# A nanobody against a GntR family regulator

The site on this GntR family transcriptional regulator from Bacillota posed a problem of mixed chemistry. Its helices and loops interspersed amides and charged groups with proline, isoleucine and tyrosine. A binder had to cover the nonpolar patches while offering partners to any polar groups it took out of water.

Target sequence: MFRIDQRNSTPIYQQLVQEVKEAILKGLLRPSERLPSVRELAVQLTINPNTIQKSYQELERQGIIENLQGKGTFVAEHYRPTKDRERLSILKDDLRRILVDAHYLGLNEDELLRMVEQLLTELKMGEDNR

Starting nanobody: QVQLQESGGGLVQAGGSLRLSCAVSGSIFGITSLGWYRQAPGKQREFVASITSDGTTFYRDSVKGRFTISRDNAKNTVYLQMNSLKPEDTAVYYCNADQEVSGSYNPFAEYWGQGTQVTVSS

The predicted pose of the binder on its target:
């Protein structure tokens, strides 16, 4: 279900958070669906349980998943974005860096916009399953 | 920045024991987990054992009961006592640390040592 590439310079924590978010966006995990326990996922992925615990805590802080005591961890039934202005500012700075890099890779505006459209389609962000 | 230095690897006969050490230095505030992964040739790196800042331990099922992780906070060192070693335990063993980083979009940093070879002969 989740793919972690330990050859990737991206930390395992970041990869796991991204994989869960993408699975939800793509409809592979539906609202109220149960996620594997920390232990189950650590065995499946052969990674430190503490790393998974921290990943689940961050996803819960963002409102993407819910931990129901005694029942497990679930995809949030009604996603409610956290108004996190600091995270939005950091996101904008990251996007600025990406756009500068795109310029030096020779991408013009139309090519960049087509790339964005393709990625949004791959992530199913325009789907009517709200 | 956190720096991790492993020691204690070597060649040992099956059934034998080794103790790995990992010295932790640098900006160590906020480390939440210290542990060990291993990688055999041609295989993915796999979790072995970890210990959290509050002393909670985790073990891969295949080493539970044979390996013991411990830490000495005064020396900033984590240890992996490996008993009843099997040829299947042959790998490069990597020390690993997770650190909580405040004020970051990515609130955790991850560090790795250079690795120490453990070879278990039959």
């Amino acid at each position: 279900m989740f793919r972690i590439d330990q050859r990737n310079s991206t930390p395992i924590y970041q990869q796991l958070v991204q994989e869960v978010k993408e699975a939800i966006l793509k409809g592979l995990l539906r609202p109220s669906e149960r996620l594997p326990s920390v232990r189950e996922l650590a065995v499946q992925l052969t990674i430190n349980p503490n790393t998974i615990q921290k990943s689940y805590q961050e996803l819960e802080r963002q409102g993407i998943i819910e931990n129901l005591q005694g029942k497990g961890t679930f995809v949030a039934e009604h996603y409610r974005p956290t108004k996190d202005r600091e995270r939005l500012s950091i996101l904008k700075d990251d996007l600025r860096r990406i756009l500068v890099d795109a310029h030096y890779l020779g991408l013009n505006e139309d090519e960049l916009l087509r790339m964005v459209e393709q990625l949004l389609t791959e992530l199913k962000m325009g789907e009517d399953n709200r | 920045q956190v720096q991790l230095q492993e020691s204690g690897g070597g060649l040992v006969q099956a059934g034998g024991s080794l103790r790995l050490s990992c010295a932790v230095s640098g900006s160590i505030f906020g480390i939440t987990s210290l542990g060990w992964y291993r990688q055999a040739p041609g295989k993915q790196r796999e979790f072995v054992a970890s210990i959290t800042s509050d002393g909670t331990t985790f073990y891969r099922d295949s080493v539970k009961g044979r390996f013991t992780i411990s830490r000495d906070n005064a020396k900033n060192t984590v240890y992996l006592q490996m008993n009843s070693l099997k040829p299947e335990d042959t790998a490069v063993y990597y020390c690993n640390a997770d650190q909580e980083v405040s004020g970051s979009y990515n609130p955790f940093a991850e560090y790795w040592g250079q690795g120490t070879q453990v070879t278990v002969s039959s």

Binding was never measured, and every structure and outcome here came from computational prediction. Residues are numbered sequentially along each chain, without an antibody numbering scheme. Each step made two replacements in the reference, the best design up to that point, and was compared with it.

## CDR2, the framework and the end of CDR3

Step 1, F58H with N96Y, gave a poorer predicted binder. In CDR2, His58 lay against the target's Pro49, as Phe58 had. In CDR3, Asn96 had only grazed the target's Asn48, whereas Tyr96 rested on it and formed a hydrogen bond. Other hydrogen bonds appeared elsewhere, so the contacts did not explain the decline. The starting design remained the reference.

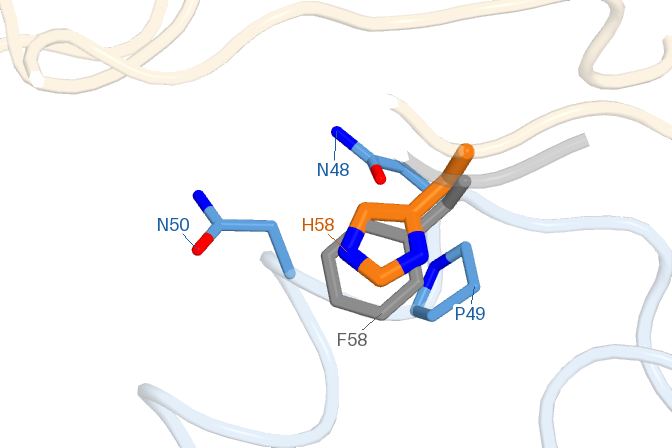
F58H near target Asn48, Pro49 and Asn50, with the old side chain in gray, the new one in orange and target residues in blue. In every panel, a dashed line is a polar contact in that particular model; a bond that most other predictions lack is treated as absent in the text.

Step 2 combined G103S and F108D, and the result was a poorer predicted binder. Gly103 had skimmed the target's Ile90, and Phe108 had covered its Tyr13 and Lys54. The variant could not be placed reliably and was dropped. Exchanging an aromatic ring for a short, charged side chain may have cost nonpolar contact, although losing the glycine could also have altered the loop.

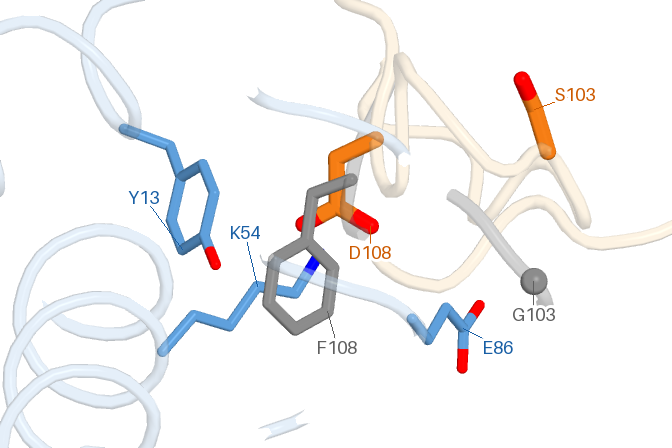
F108D and G103S, with target Tyr13, Lys54 and Glu86.

In step 3, F108I and E110D made a better predicted binder. Ile108 gave up the target's Lys54 but stayed against Tyr13, and its backbone gained a hydrogen bond to Gln14. Asp110 kept the glutamate's contact with target Pro11 and its bond to the Ile12 backbone, while binder Trp112 took over the packing against Ile12. Binder Glu46 now met target Thr46, and binder Tyr37 traded packing against Asn48 for Gln6. The smaller side chains may have let the framework settle more closely. This variant became the reference.

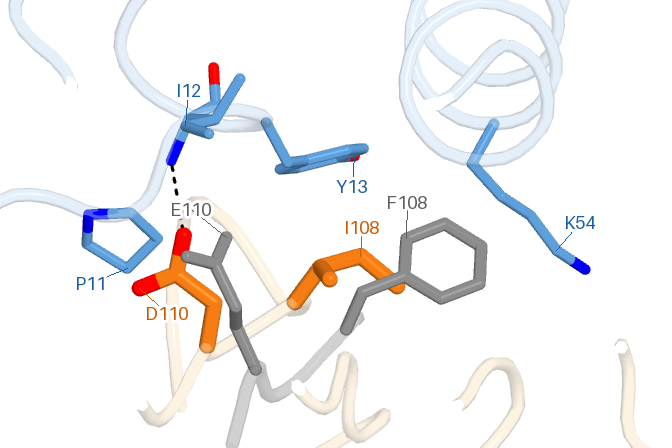
F108I and E110D, with target Pro11, Ile12, Tyr13 and Lys54.

## CDR3 and CDR1 opposite the target's Asn48 to Lys54

Step 4, D98V with E100V, produced a far poorer predicted binder. Asp98 had hydrogen-bonded to the target's Thr51, and Glu100 had formed a salt bridge with its Lys54. Valine's side chain can do neither, which plausibly explained why no dependable binding geometry emerged. Both acids were retained.

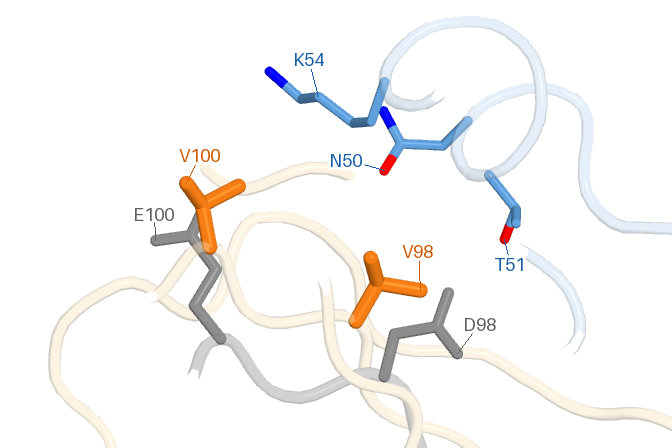
D98V and E100V, with target Asn50, Thr51 and Lys54.

Step 5 introduced I108Q and A109I, yielding a comparable predicted binder. Gln108 preserved the contact with target Tyr13 and the backbone bond to Gln14, and also reached Lys54. Ile109 made only glancing contact, like the alanine before it. Position 108 thus seemed to tolerate an uncharged polar side chain, at least with this neighbour. The reference did not change.

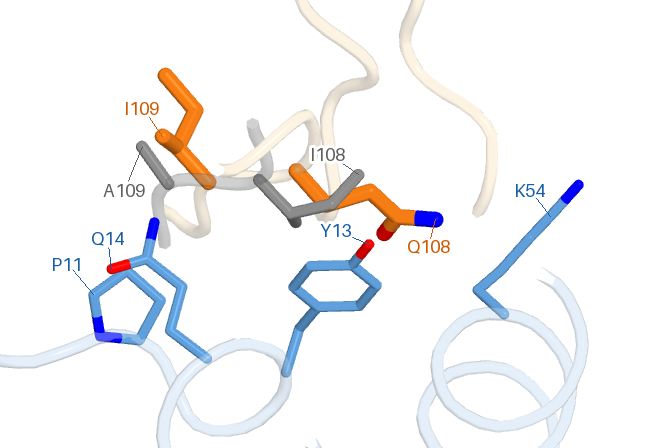
I108Q and A109I, with target Pro11, Tyr13, Gln14 and Lys54.

With S33P and D110I, step 6 gave a far poorer predicted binder. Ser33 in CDR1 had hydrogen-bonded to the target's Asn48, and Asp110 to the backbone of its Ile12. Both replacements removed polar groups, and proline also constrains the backbone, so either could have been responsible. The variant's placement was uncertain, and it was discarded.

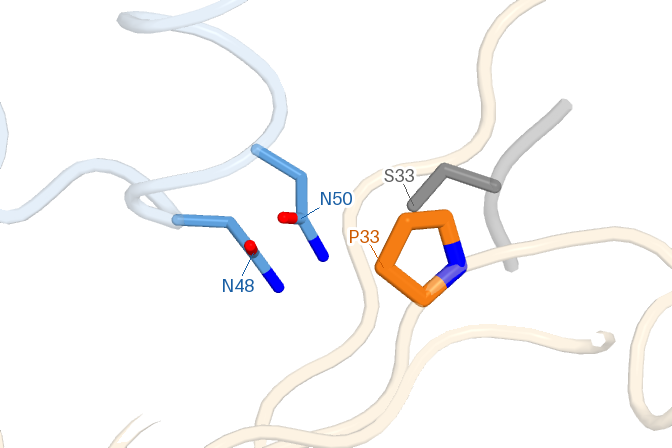
S33P, with target Asn48 and Asn50.

## CDR2 and the middle of CDR3

Step 7 paired F58V with Y105A and led to a far poorer predicted binder. Tyr105 had lain along the target's Arg87 and Ile90, with its backbone bonded to Arg87, whereas Ala105 merely brushed Ile90. Val58 still touched target Pro49, but both it and binder Thr52 lost Asn50, and the bond from Ile108 to target Gln14 disappeared. Trimming both rings apparently loosened the wider interface. Neither replacement was kept.

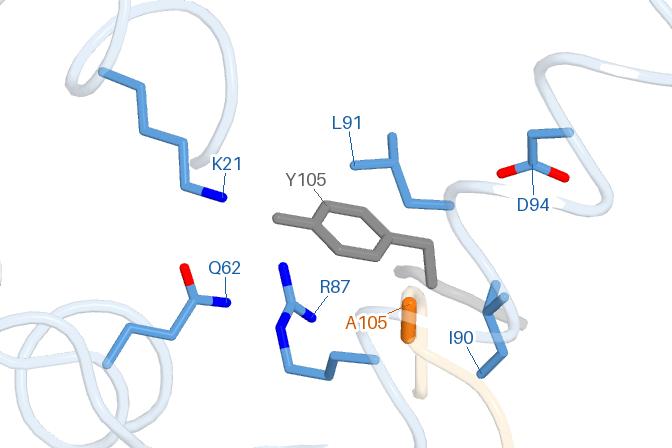
Y105A, with nearby target residues including Arg87, Ile90 and Leu91.

In step 8, S50P and F58S resulted in a far poorer predicted binder. Ser50 had hydrogen-bonded to the target's Asn48, while Phe58 had covered its Pro49 and Asn50. No trustworthy complex was obtained, perhaps because proline removed the hydroxyl and strained CDR2 while serine offered less surface than the ring. The reference stood.

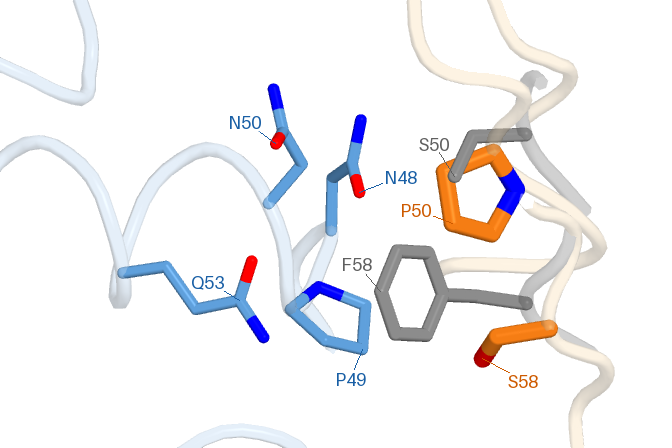
F58S and S50P laid onto the earlier design's pose, with target Asn48, Pro49, Asn50 and Gln53.

Step 9, Y105N with N106T, gave a better predicted binder. Asn105 still lay against the target's Arg87 and Ile90. Where Tyr105 had bonded to Arg87 through its own backbone, the asparagine side chain bonded to the arginine's backbone. Thr106 stayed against target Gln14, though without the backbone hydrogen bond of Asn106. A ring therefore seemed dispensable at 105, where asparagine held contacts that alanine had not. Both replacements were carried forward.

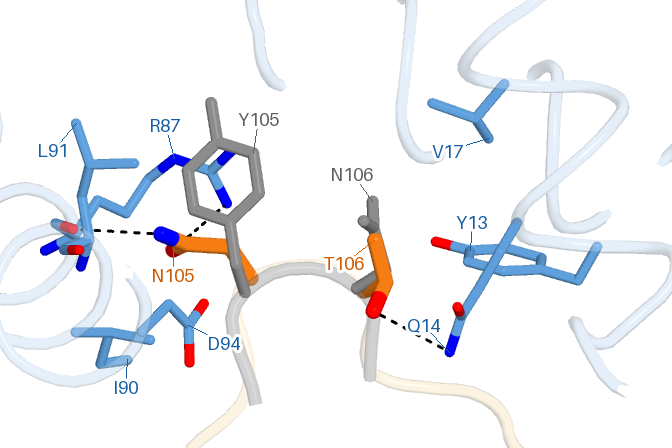
Y105N and N106T, with target residues including Gln14, Arg87 and Ile90.

F58N and T106Y, in step 10, produced a better predicted binder. Thr106 had touched only Gln14 of the target, but Tyr106 spread across Tyr13, Gln14 and Val17 and hydrogen-bonded to Gln18. A ring tipped with a hydroxyl suits such a partly nonpolar helix face. Asn58 kept target Pro49 and lost Asn50, while the backbone of Asn105 gained a bond to target Arg87. The tyrosine offered a plausible explanation, but its effect was not isolated. This variant became the reference.

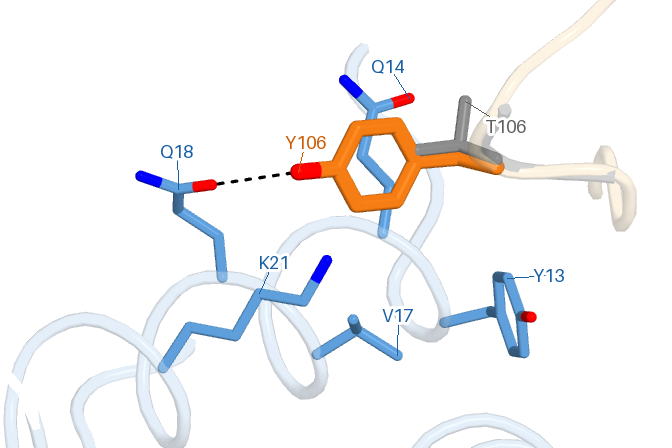
T106Y, with target Tyr13, Gln14, Val17, Gln18 and Lys21.

## Around the target's Asn48 and Tyr13

Step 11 combined S50F and I108F, making a far poorer predicted binder. Phe108 met the target's Tyr13 and Lys54, as Ile108 did in this reference. Phe50 lay over target Asn48, Pro49 and Asn50, but the hydrogen bonds to Asn48 from binder positions 50 and 33 were gone, as were the contacts of binder Glu46 and Thr52. The bulky ring at 50 may have disrupted a close polar fit. The pair was dropped.

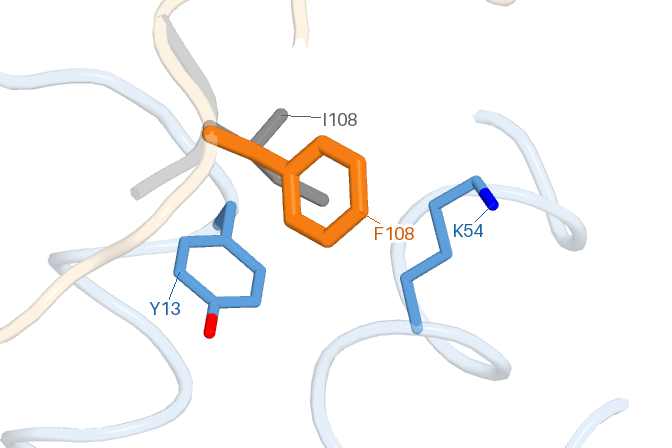
I108F, with target Tyr13 and Lys54.

Step 12, D98G with I108L, yielded a far poorer predicted binder. Glycine removed the side chain that had bonded to target Thr51, and leucine changed the branching next to target Tyr13 and Lys54. As in step 4, a variant lacking Asp98 could not be positioned with confidence, which implicated the aspartate without isolating it. The reference was retained.

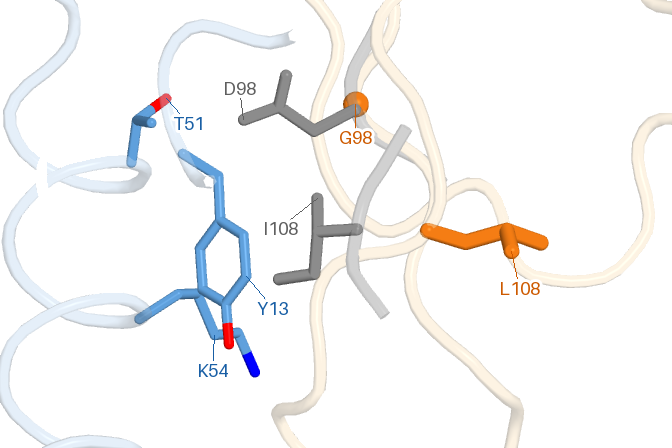
I108L and D98G laid onto the earlier design's pose, with target Tyr13, Thr51 and Lys54.

In step 13, S33K and S104I gave a far poorer predicted binder. Ser33 had bonded to the target's Asn48 and rested against its Asn50, whereas Ser104 had scarcely reached its Ile90. A long, charged lysine may not have fitted the serine's space, but the modelled complex was too uncertain to show this. Neither replacement went forward.

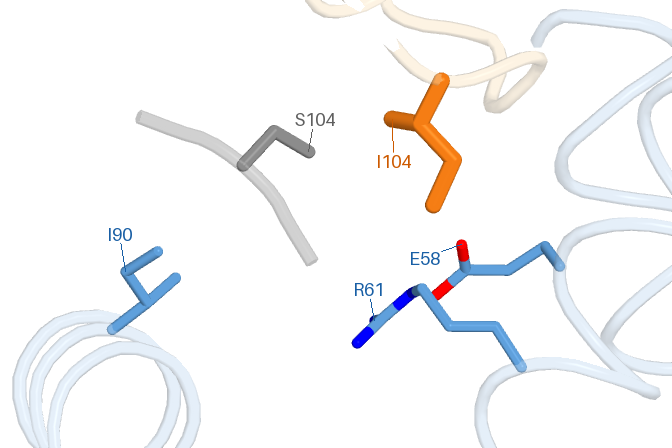
S104I laid onto the earlier design's pose, with target Glu58, Arg61 and Ile90.

## The target's Pro49 and the edges of CDR3

Step 14 introduced N58G and S104G, and the variant was a far poorer predicted binder. Gly58 lost target Pro49 and found no consistent partner. Gly104 grazed target Ile90 as the serine had, but neighbouring Asn105 lost its bond to the Arg87 backbone. Added flexibility may have compounded these losses. The reference stayed as it was.

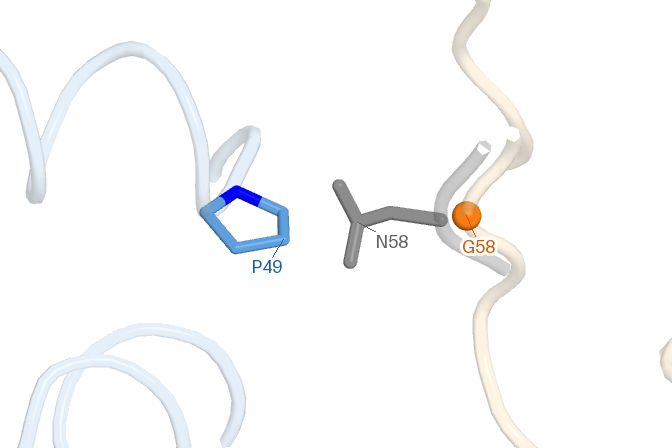
N58G, with target Pro49.

Step 15, N58Q with A109Y, produced a far poorer predicted binder. Asn58 had sat against the target's Pro49, and Ala109 had lightly touched its Pro11. The variant had no reliable placement and was set aside. Larger residues had been accommodated at both positions earlier, so the contacts offered no clear explanation.

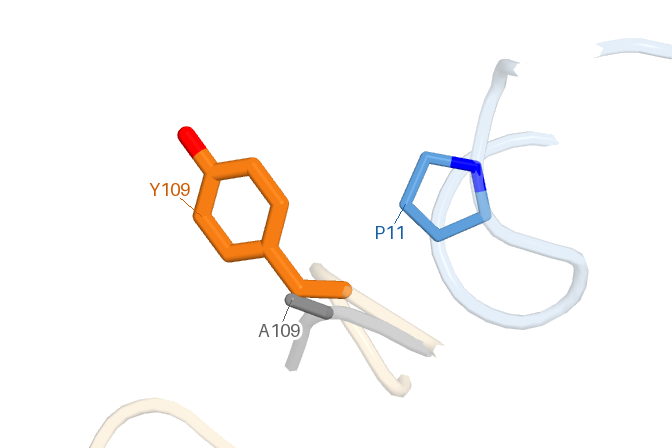
A109Y laid onto the earlier design's pose, with target Pro11.

## The whole interface

The best design came from step 10 and was a far better predicted binder than the start, with a confidently modelled interface. It carried F58N, Y105N, N106Y, F108I and E110D.

Final nanobody: QVQLQESGGGLVQAGGSLRLSCAVSGSIFGITSLGWYRQAPGKQREFVASITSDGTTNYRDSVKGRFTISRDNAKNTVYLQMNSLKPEDTAVYYCNADQEVSGSNYPIADYWGQGTQVTVSS

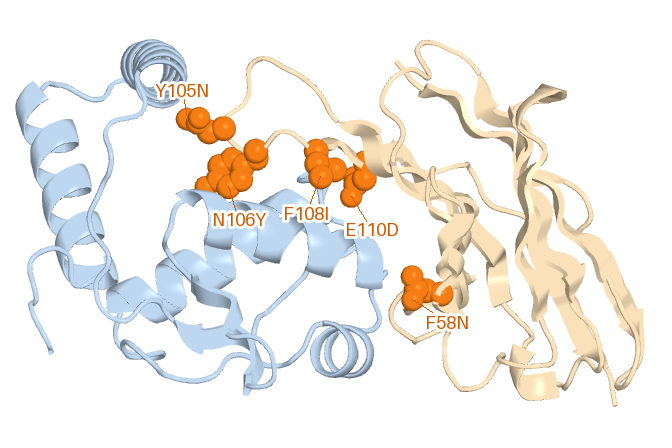
The final complex, with the target in pale blue, the binder in pale orange and side chains that differ from the start as orange spheres.

The predictions favored small hydroxyl side chains at binder positions 33 and 50, bonding to the target's Asn48, with framework Tyr37 and Phe47 covering the same target loop. They also favored acids in CDR3: Asp98 for target Thr51, Glu100 for Lys54 and Asp110 for the Ile12 backbone.

Along the target's helices, the preferred combination was Asn105 against Arg87 and Ile90, Tyr106 across the face from Tyr13 to Gln18, and Pro107 and an uncharged residue at 108 beside Tyr13. At binder position 58, asparagine sufficed to touch target Pro49.

Because replacements came in pairs, individual preferences remained inferences. With that limit, the predictions argued against proline or bulky residues at 33 and 50, removing the CDR3 acids, aspartate at 108, and cutting 58 or 105 down to very small residues.